# Mutating a minibinder against a Riemerella anatipestifer DUF4286 protein

The target was a DUF4286 family protein from Riemerella anatipestifer, or possibly one domain of it. Its site spanned the face and edge of a β-sheet, with a neighbouring helix and loops.

Target sequence: MSILSLTFHCEQGSISEWKTYFKDGIINYHKETLNLKHYIASEVETDRLQEGTNFNLLLIFETIEDRTIFIKNELPNITTEVEKIFSDRVLIFATLLNPTAYNI

Starting binder, 66 residues: QPRNLAFADDDLIAEAQAEADDNRILVKDAIERDPDTGRPRVVAFEFLAFDDDGNIVDVKEFDYRR

Backbone model:
């Protein structure tokens, strides 16, 4: 099992548009992804941001190889589409995680 | 690499995981625009612990800002 965590920082003025895109566009991307075990999409609850809102997507793969393929082939498509729609009003932070314990 | 995308580096991940207790998994972070570069930077990490049934049994948030 391997994880790709994607966190999206949305500027205050883009939150409503992002929520619509996240629901419709990210679901479509998940349906087209091969070998994805699970995903979890969340709005990040925190008081540590000075402006805007974060949304998180955990992508859970069966293997490190499946995650590597996704980063190479699919992640650029996601980031390009987000940049096309939102310009720099949505920022993306990617974290590669290898679970040391899990029961899922 | 697109200007609106950044990856967590190995040092950041290692430091964040060293703050996690046993059985905690890094599940998300909080990010904002770095005012000096305009790129994403991390301001916090959140870790969850799960039991054998998949229930969340603990939450820890680690504040990280450089």
């Amino acid at each position: 099992m391997s994880i790709l965590s994607l966190t999206f920082h949305c500027e205050q003025g883009s939150i409503s548009e992002w929520k619509t895109y996240f629901k419709d566009g990210i679901i479509n991307y998940h349906k087209e992804t091969l070998n994805l075990k699970h995903y979890i999409a969340s709005e990040v609850e925190t008081d540590r941001l000075q402006e805007g809102t974060n949304f998180n997507l955990l992508l859970i793969f069966e293997t490190i190889e499946d995650r590597t393929i996704f980063i190479k082939n699919e992640l650029p498509n996601i980031t390009t589409e987000v940049e096309k729609i939102f310009s720099d009003r949505v920022l993306i932070f990617a974290t590669l995680l290898n679970p040391t314990a899990y029961n899922i | 690499q697109p200007r609106n995308l950044a990856f967590a580096d190995d040092d950041l991940i290692a430091e964040a995981q060293a703050e996690a207790d046993d059985n905690r998994i890094l599940v998300k972070d909080a990010i904002e625009r770095d005012p000096d570069t305009g790129r994403p930077r991390v301001v916090a990490f959140e870790f969850l612990a799960f039991d054998d049934d998949g229930n969340i049994v603990d939450v820890k948030e680690f504040d990280y800002r450089r």

All structures and outcomes here were predicted by a model, not measured, and real binding may differ. Each trial mutated the reference, meaning the best design up to that point.

## Trial 1: A30V

Ala30, in the binder's second strand, only grazed the target's Thr46, Leu49 and Asn54. With A30V, the binder was predicted to grip the target better, and this became the reference. Valine packed against Thr46 and Leu49, while the backbone of binder Val27 and Asp29 gained hydrogen bonds to target Ser5 and Thr7. A few contacts elsewhere were lost, but the branched side chain probably filled spare room and steadied the strand.

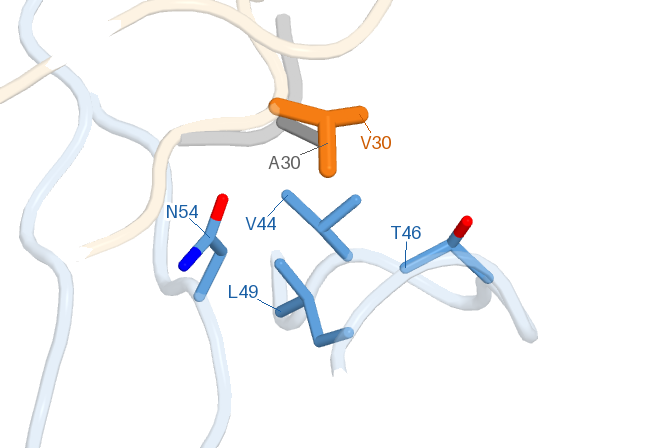
A30V near Val44, Thr46, Leu49 and Asn54, with the old side chain gray, the new one orange and target residues blue. Here and below, any dashes link polar atoms that lie close in one sampled model; the description keeps to bonds found in a majority of the models.

## Trial 2: E19Q and K28L

Binder Glu19, in the helix, had no lasting target contact, while Lys28, in the second strand, lay against target Val44 and Asn56. Relative to the reference, the pair strengthened the predicted association, and both mutations were kept. Gln19 stayed off the target, and Leu28 had the same partners as lysine. Leucine plausibly avoided burying a charge beside Val44, though its contribution was not isolated.

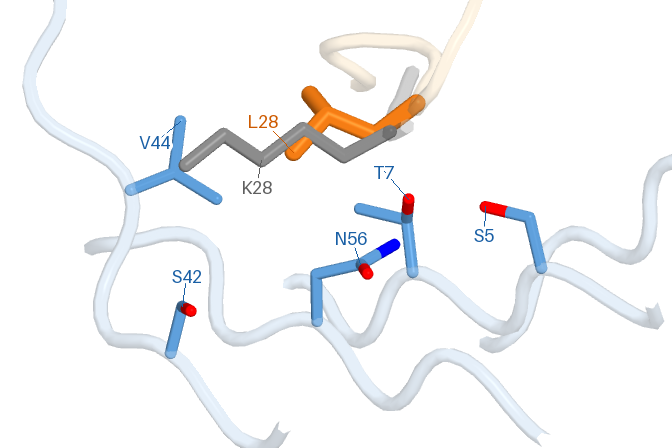
K28L beside target Val44 and Asn56.

## Trial 3: I31P

Binder Ile31 packed against target Thr7, His9, Leu91 and Phe93, and its backbone hydrogen-bonded to Asn54. The I31P variant's computed affinity fell far below the reference's. Proline made backbone hydrogen bonds to His9 and Asn54 but no longer packed against His9 or Leu91. Its compact ring probably covered too little of the sheet, and may have strained the strand.

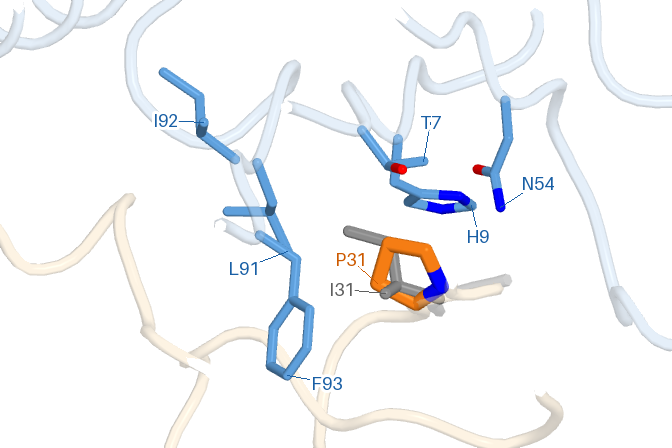
I31P with target Thr7, His9, Asn54, Leu91 and Phe93.

## Trial 4: L26Q and L28W

In the binder's second strand, Leu26 rested on target Leu97, and Leu28 on Val44 and Asn56. With both mutations, the modelled grip was worse. Gln26 hardly reached Leu97, while Trp28 kept leucine's partners and added Ser42. Lost nonpolar packing at 26 or excess bulk at 28 could have been responsible.

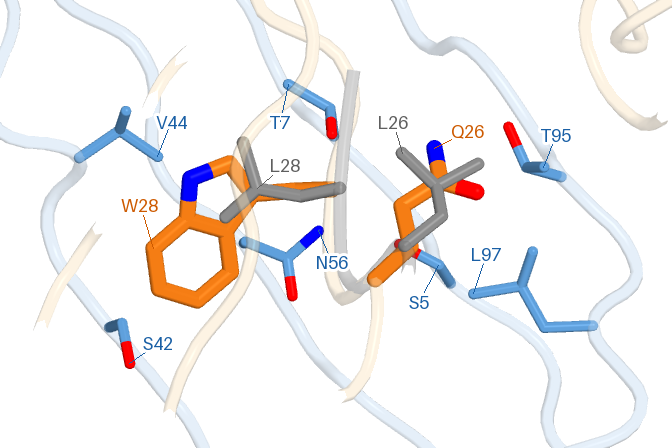
L26Q and L28W with target Ser42, Val44, Asn56 and Leu97.

## Trial 5: A8F and F50L

Binder Ala8, just past the first strand, packed against target Phe93 and Thr95 and shared a backbone hydrogen bond with Ala94. Phe50, in the third strand, brushed target Ala101. The two mutations greatly weakened the predicted association. Phe8 kept the hydrogen bond and Thr95 but traded Phe93 for Leu96, and Leu50 stayed marginal. The ring may not have fitted alanine's niche, or losing Phe50 may have unsettled the binder.

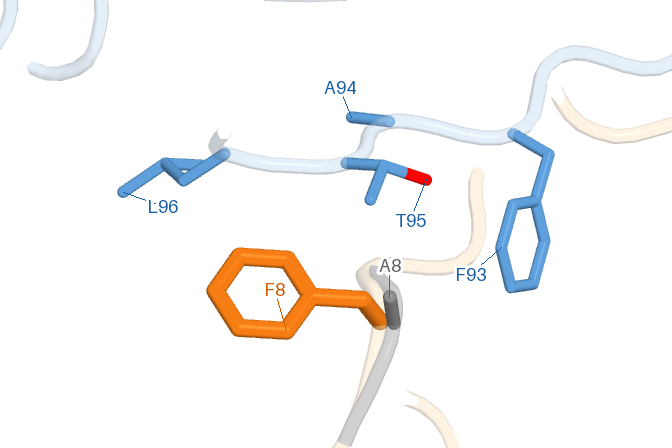
A8F beside target Phe93, Ala94, Thr95 and Leu96.

## Trial 6: F7L and L28H

Phe7, in the binder's first strand, sat among target Ile71, Leu75, Ala94 and Leu96, while Leu28 lay on Val44 and Asn56. In silico, this variant's affinity declined sharply. Leu7 merely skimmed Phe93 and Ala94, whereas His28 kept its partners. Emptying the hydrophobic groove between helix and sheet seemed the likelier cause, although the polar histidine may have contributed.

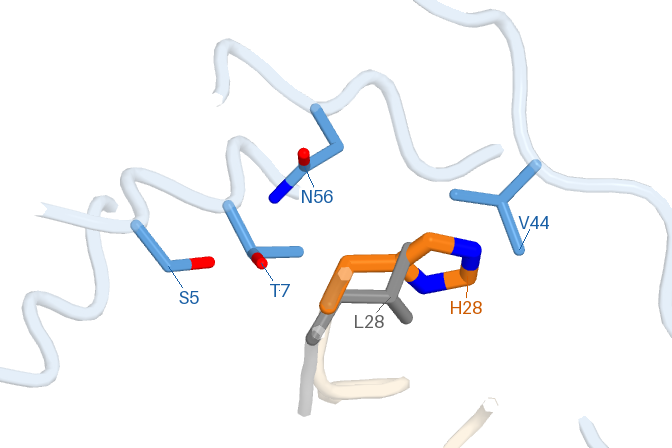
L28H beside target Val44 and Asn56.

## Trial 7: P2S and E46L

Pro2, in the binder's N-terminal loop, lightly touched target Thr79 and Glu83, and Glu46, in the third strand, skimmed Val44, Glu45 and Thr46. With these mutations, the predicted grip was about the same, so the reference stood. Ser2 and binder Asn4 both gained hydrogen bonds to Glu83, and Leu46 only brushed Val44. Such peripheral bonds probably did little more than replace bonds to water.

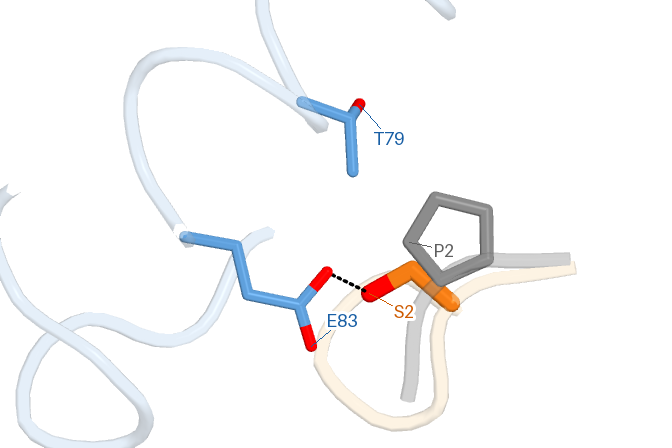
P2S near target Thr79 and Glu83.

## Trial 8: A6Y and I31S

Binder Ala6 paired through its backbone with target Ile92 and Ala94 and packed against Phe93, which Ile31 also covered, along with Thr7, His9 and Leu91. Relative to the reference, the modelled association was much weaker. Both new residues made backbone hydrogen bonds, but neither packed against the target. Serine was presumably too small and polar, consistent with the need for coverage suggested by I31P, and tyrosine may have been too large.

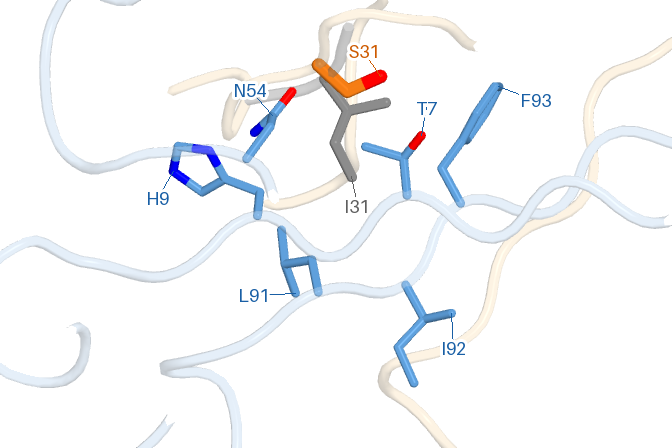
I31S with target Thr7, His9, Asn54, Leu91 and Phe93.

## Trial 9: G38L

Gly38, in the binder's third strand, made only glancing contact with target Leu91. The G38L variant's computed affinity was on par with the reference's, and the mutation was not kept. Leucine came no further into contact, so the added bulk apparently lay outside the interface.

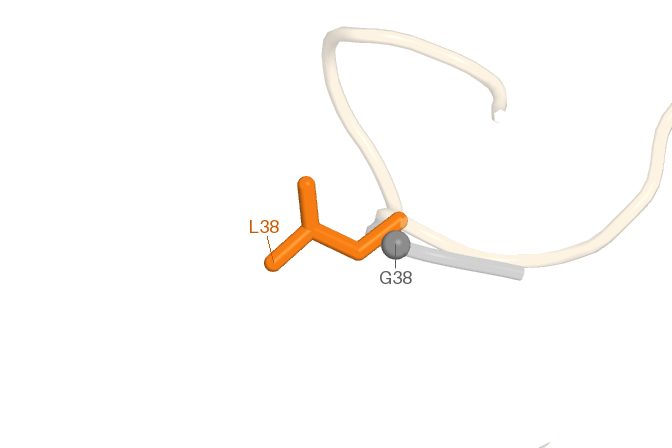
G38L, with no target residue close enough to be drawn.

## Trial 10: I25M

Ile25, in the binder's second strand, brushed target Thr100 and Ala101. With I25M, the binder was expected to hold the target about equally well, and isoleucine stayed. Methionine reached target Pro99, but a flexible side chain at this rim probably gained little by it.

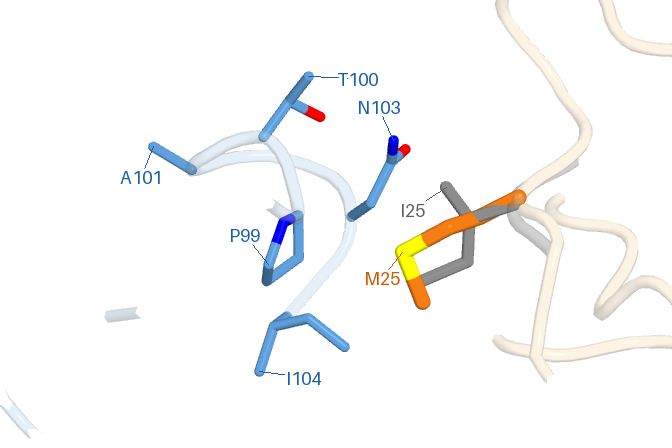
I25M near target Pro99, Thr100 and Ala101.

## Trial 11: V43S

Val43, in the binder's third strand, lay just within reach of target Arg48 and Leu49. V43S weakened the predicted association. Serine kept only a faint contact with Arg48, a change too small to explain the result. Valine favors β-strands and may have been supporting the binder's own sheet.

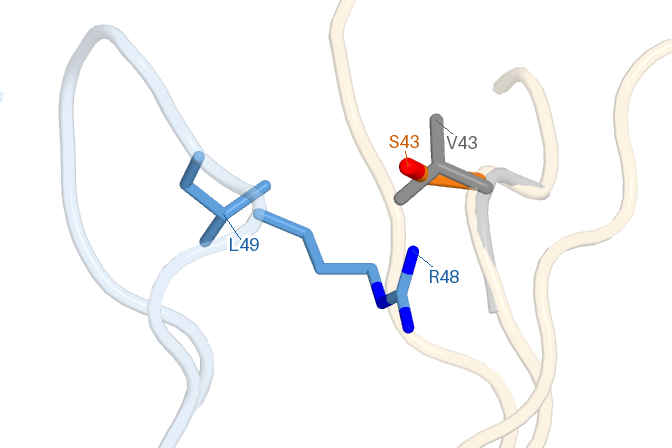
V43S near target Arg48 and Leu49.

## Trial 12: L26V and D29S

Binder Leu26 packed against target Leu97, while Asp29 lay on Phe93 and hydrogen-bonded to Thr95 and, through its backbone, Thr7. In silico, affinity matched the reference's, and neither mutation was retained. Val26 shifted to target Ile3 and Leu58, and Ser29 lost only the Thr95 bond. That bond appeared dispensable, and valine may have found equivalent nonpolar packing.

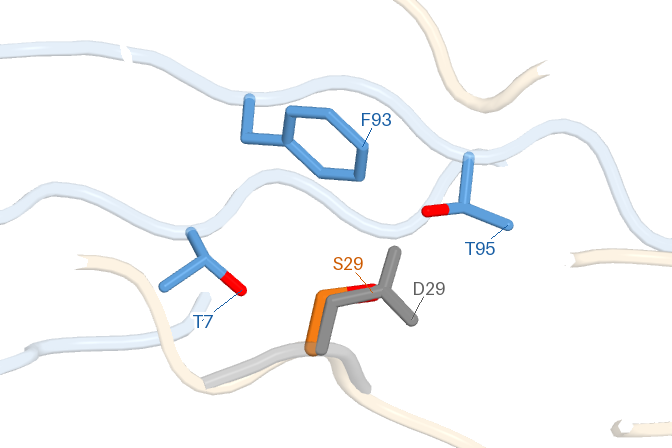
D29S with target Thr7, Phe93 and Thr95.

## Trial 13: V43P and E61Y

Binder Val43 grazed target Arg48 and Leu49. Glu61, in the fourth strand, formed a salt bridge with Arg48 and a hydrogen bond with Thr46. With the pair, the predicted grip was far worse. The model could not place the binder reliably, so no new contacts could be read. Proline may have broken the strand, and tyrosine could not supply the negative charge, but their effects were inseparable.

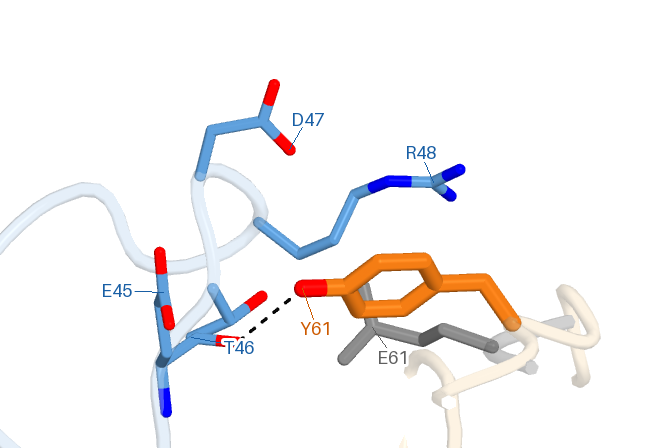
E61Y near target Thr46 and Arg48.

## Trial 14: L5T and V30A

Leu5, in the binder's first strand, packed against target Thr79 and Ile92, and Val30 against Thr46 and Leu49. Together, the mutations weakened the computed association. Thr5 kept leucine's partners, but Ala30 lost both of valine's and just brushed Asn54. Undoing the first trial's mutation probably accounted for some of the decline, though the more polar threonine could have added to it.

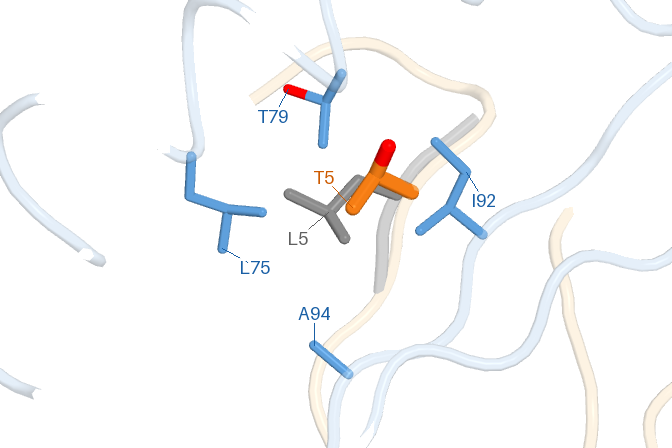
L5T with target Leu75, Thr79, Ile92 and Ala94.

## Trial 15: L12I and R24L

Leu12, in the binder's helix, packed against target Phe93, and Arg24, in the second strand, had no stable target contact. This variant's predicted affinity improved over the reference's, and both mutations were carried forward. Ile12 touched Phe93 only lightly and Leu24 stayed clear of the target, so the contacts did not explain the gain. An effect within the binder's fold was possible.

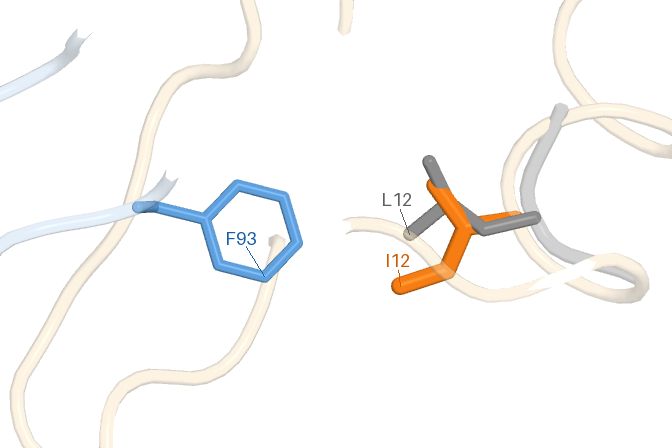
L12I beside target Phe93.

## Trial 16: L28G and F50L

Binder Leu28 rested on target Val44 and Asn56, and Phe50 by now packed against Ala101 and Tyr102. With both mutations, the modelled grip was much worse. Neither new residue held a contact, and the backbone hydrogen bonds from binder Val27 and Asp29 to target Ser5 and Thr7 disappeared. Glycine probably left a gap and loosened the strand. However, F50L had also accompanied a steep decline in trial 5 and was never tested alone.

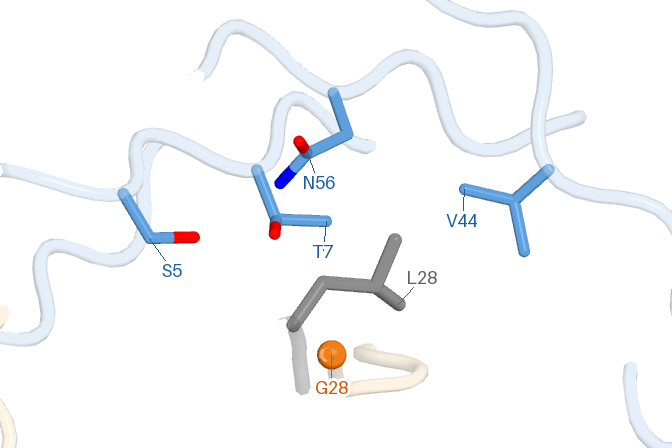
L28G near target Ser5, Thr7, Val44 and Asn56.

## The resulting design and what the target wants

The best design came from trial 15 and carried L12I, E19Q, R24L, K28L and A30V. It was predicted to bind far better than the start, with a confidently modelled interface.

Final binder: QPRNLAFADDDIIAEAQAQADDNLILVLDVIERDPDTGRPRVVAFEFLAFDDDGNIVDVKEFDYRR

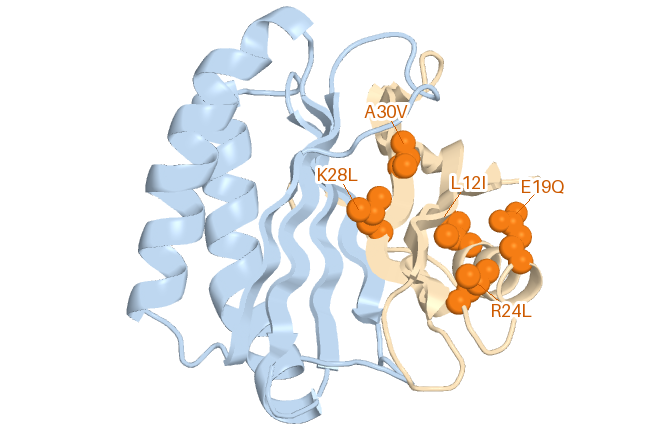
The final complex, with the target pale blue, the binder pale orange and side chains that differ from the start as orange spheres.

The predictions favored a binder that paired its first strand with the target's sheet edge at Ile92 and Ala94, with small side chains at binder positions 6 and 8 and phenylalanine at 7 in the groove by target Ile71 and Leu75. Those side-chain preferences came from paired mutations and remained tentative.

The clearest support was for branched hydrophobic residues in the second strand: Val30 against target Thr46 and Leu49, and Ile31 across Thr7, His9, Leu91 and Phe93. The better-scoring pairs also had leucine at binder position 28 and a nonpolar residue at 26. Binder Val43 seemed worth keeping, as, less certainly, did Phe50 and the acidic residues near target Arg48. Extra rim contacts brought no predicted gain, and the changes to avoid were proline in strands, small or polar replacements for buried hydrophobic residues, and large rings at positions 6, 8 and 28.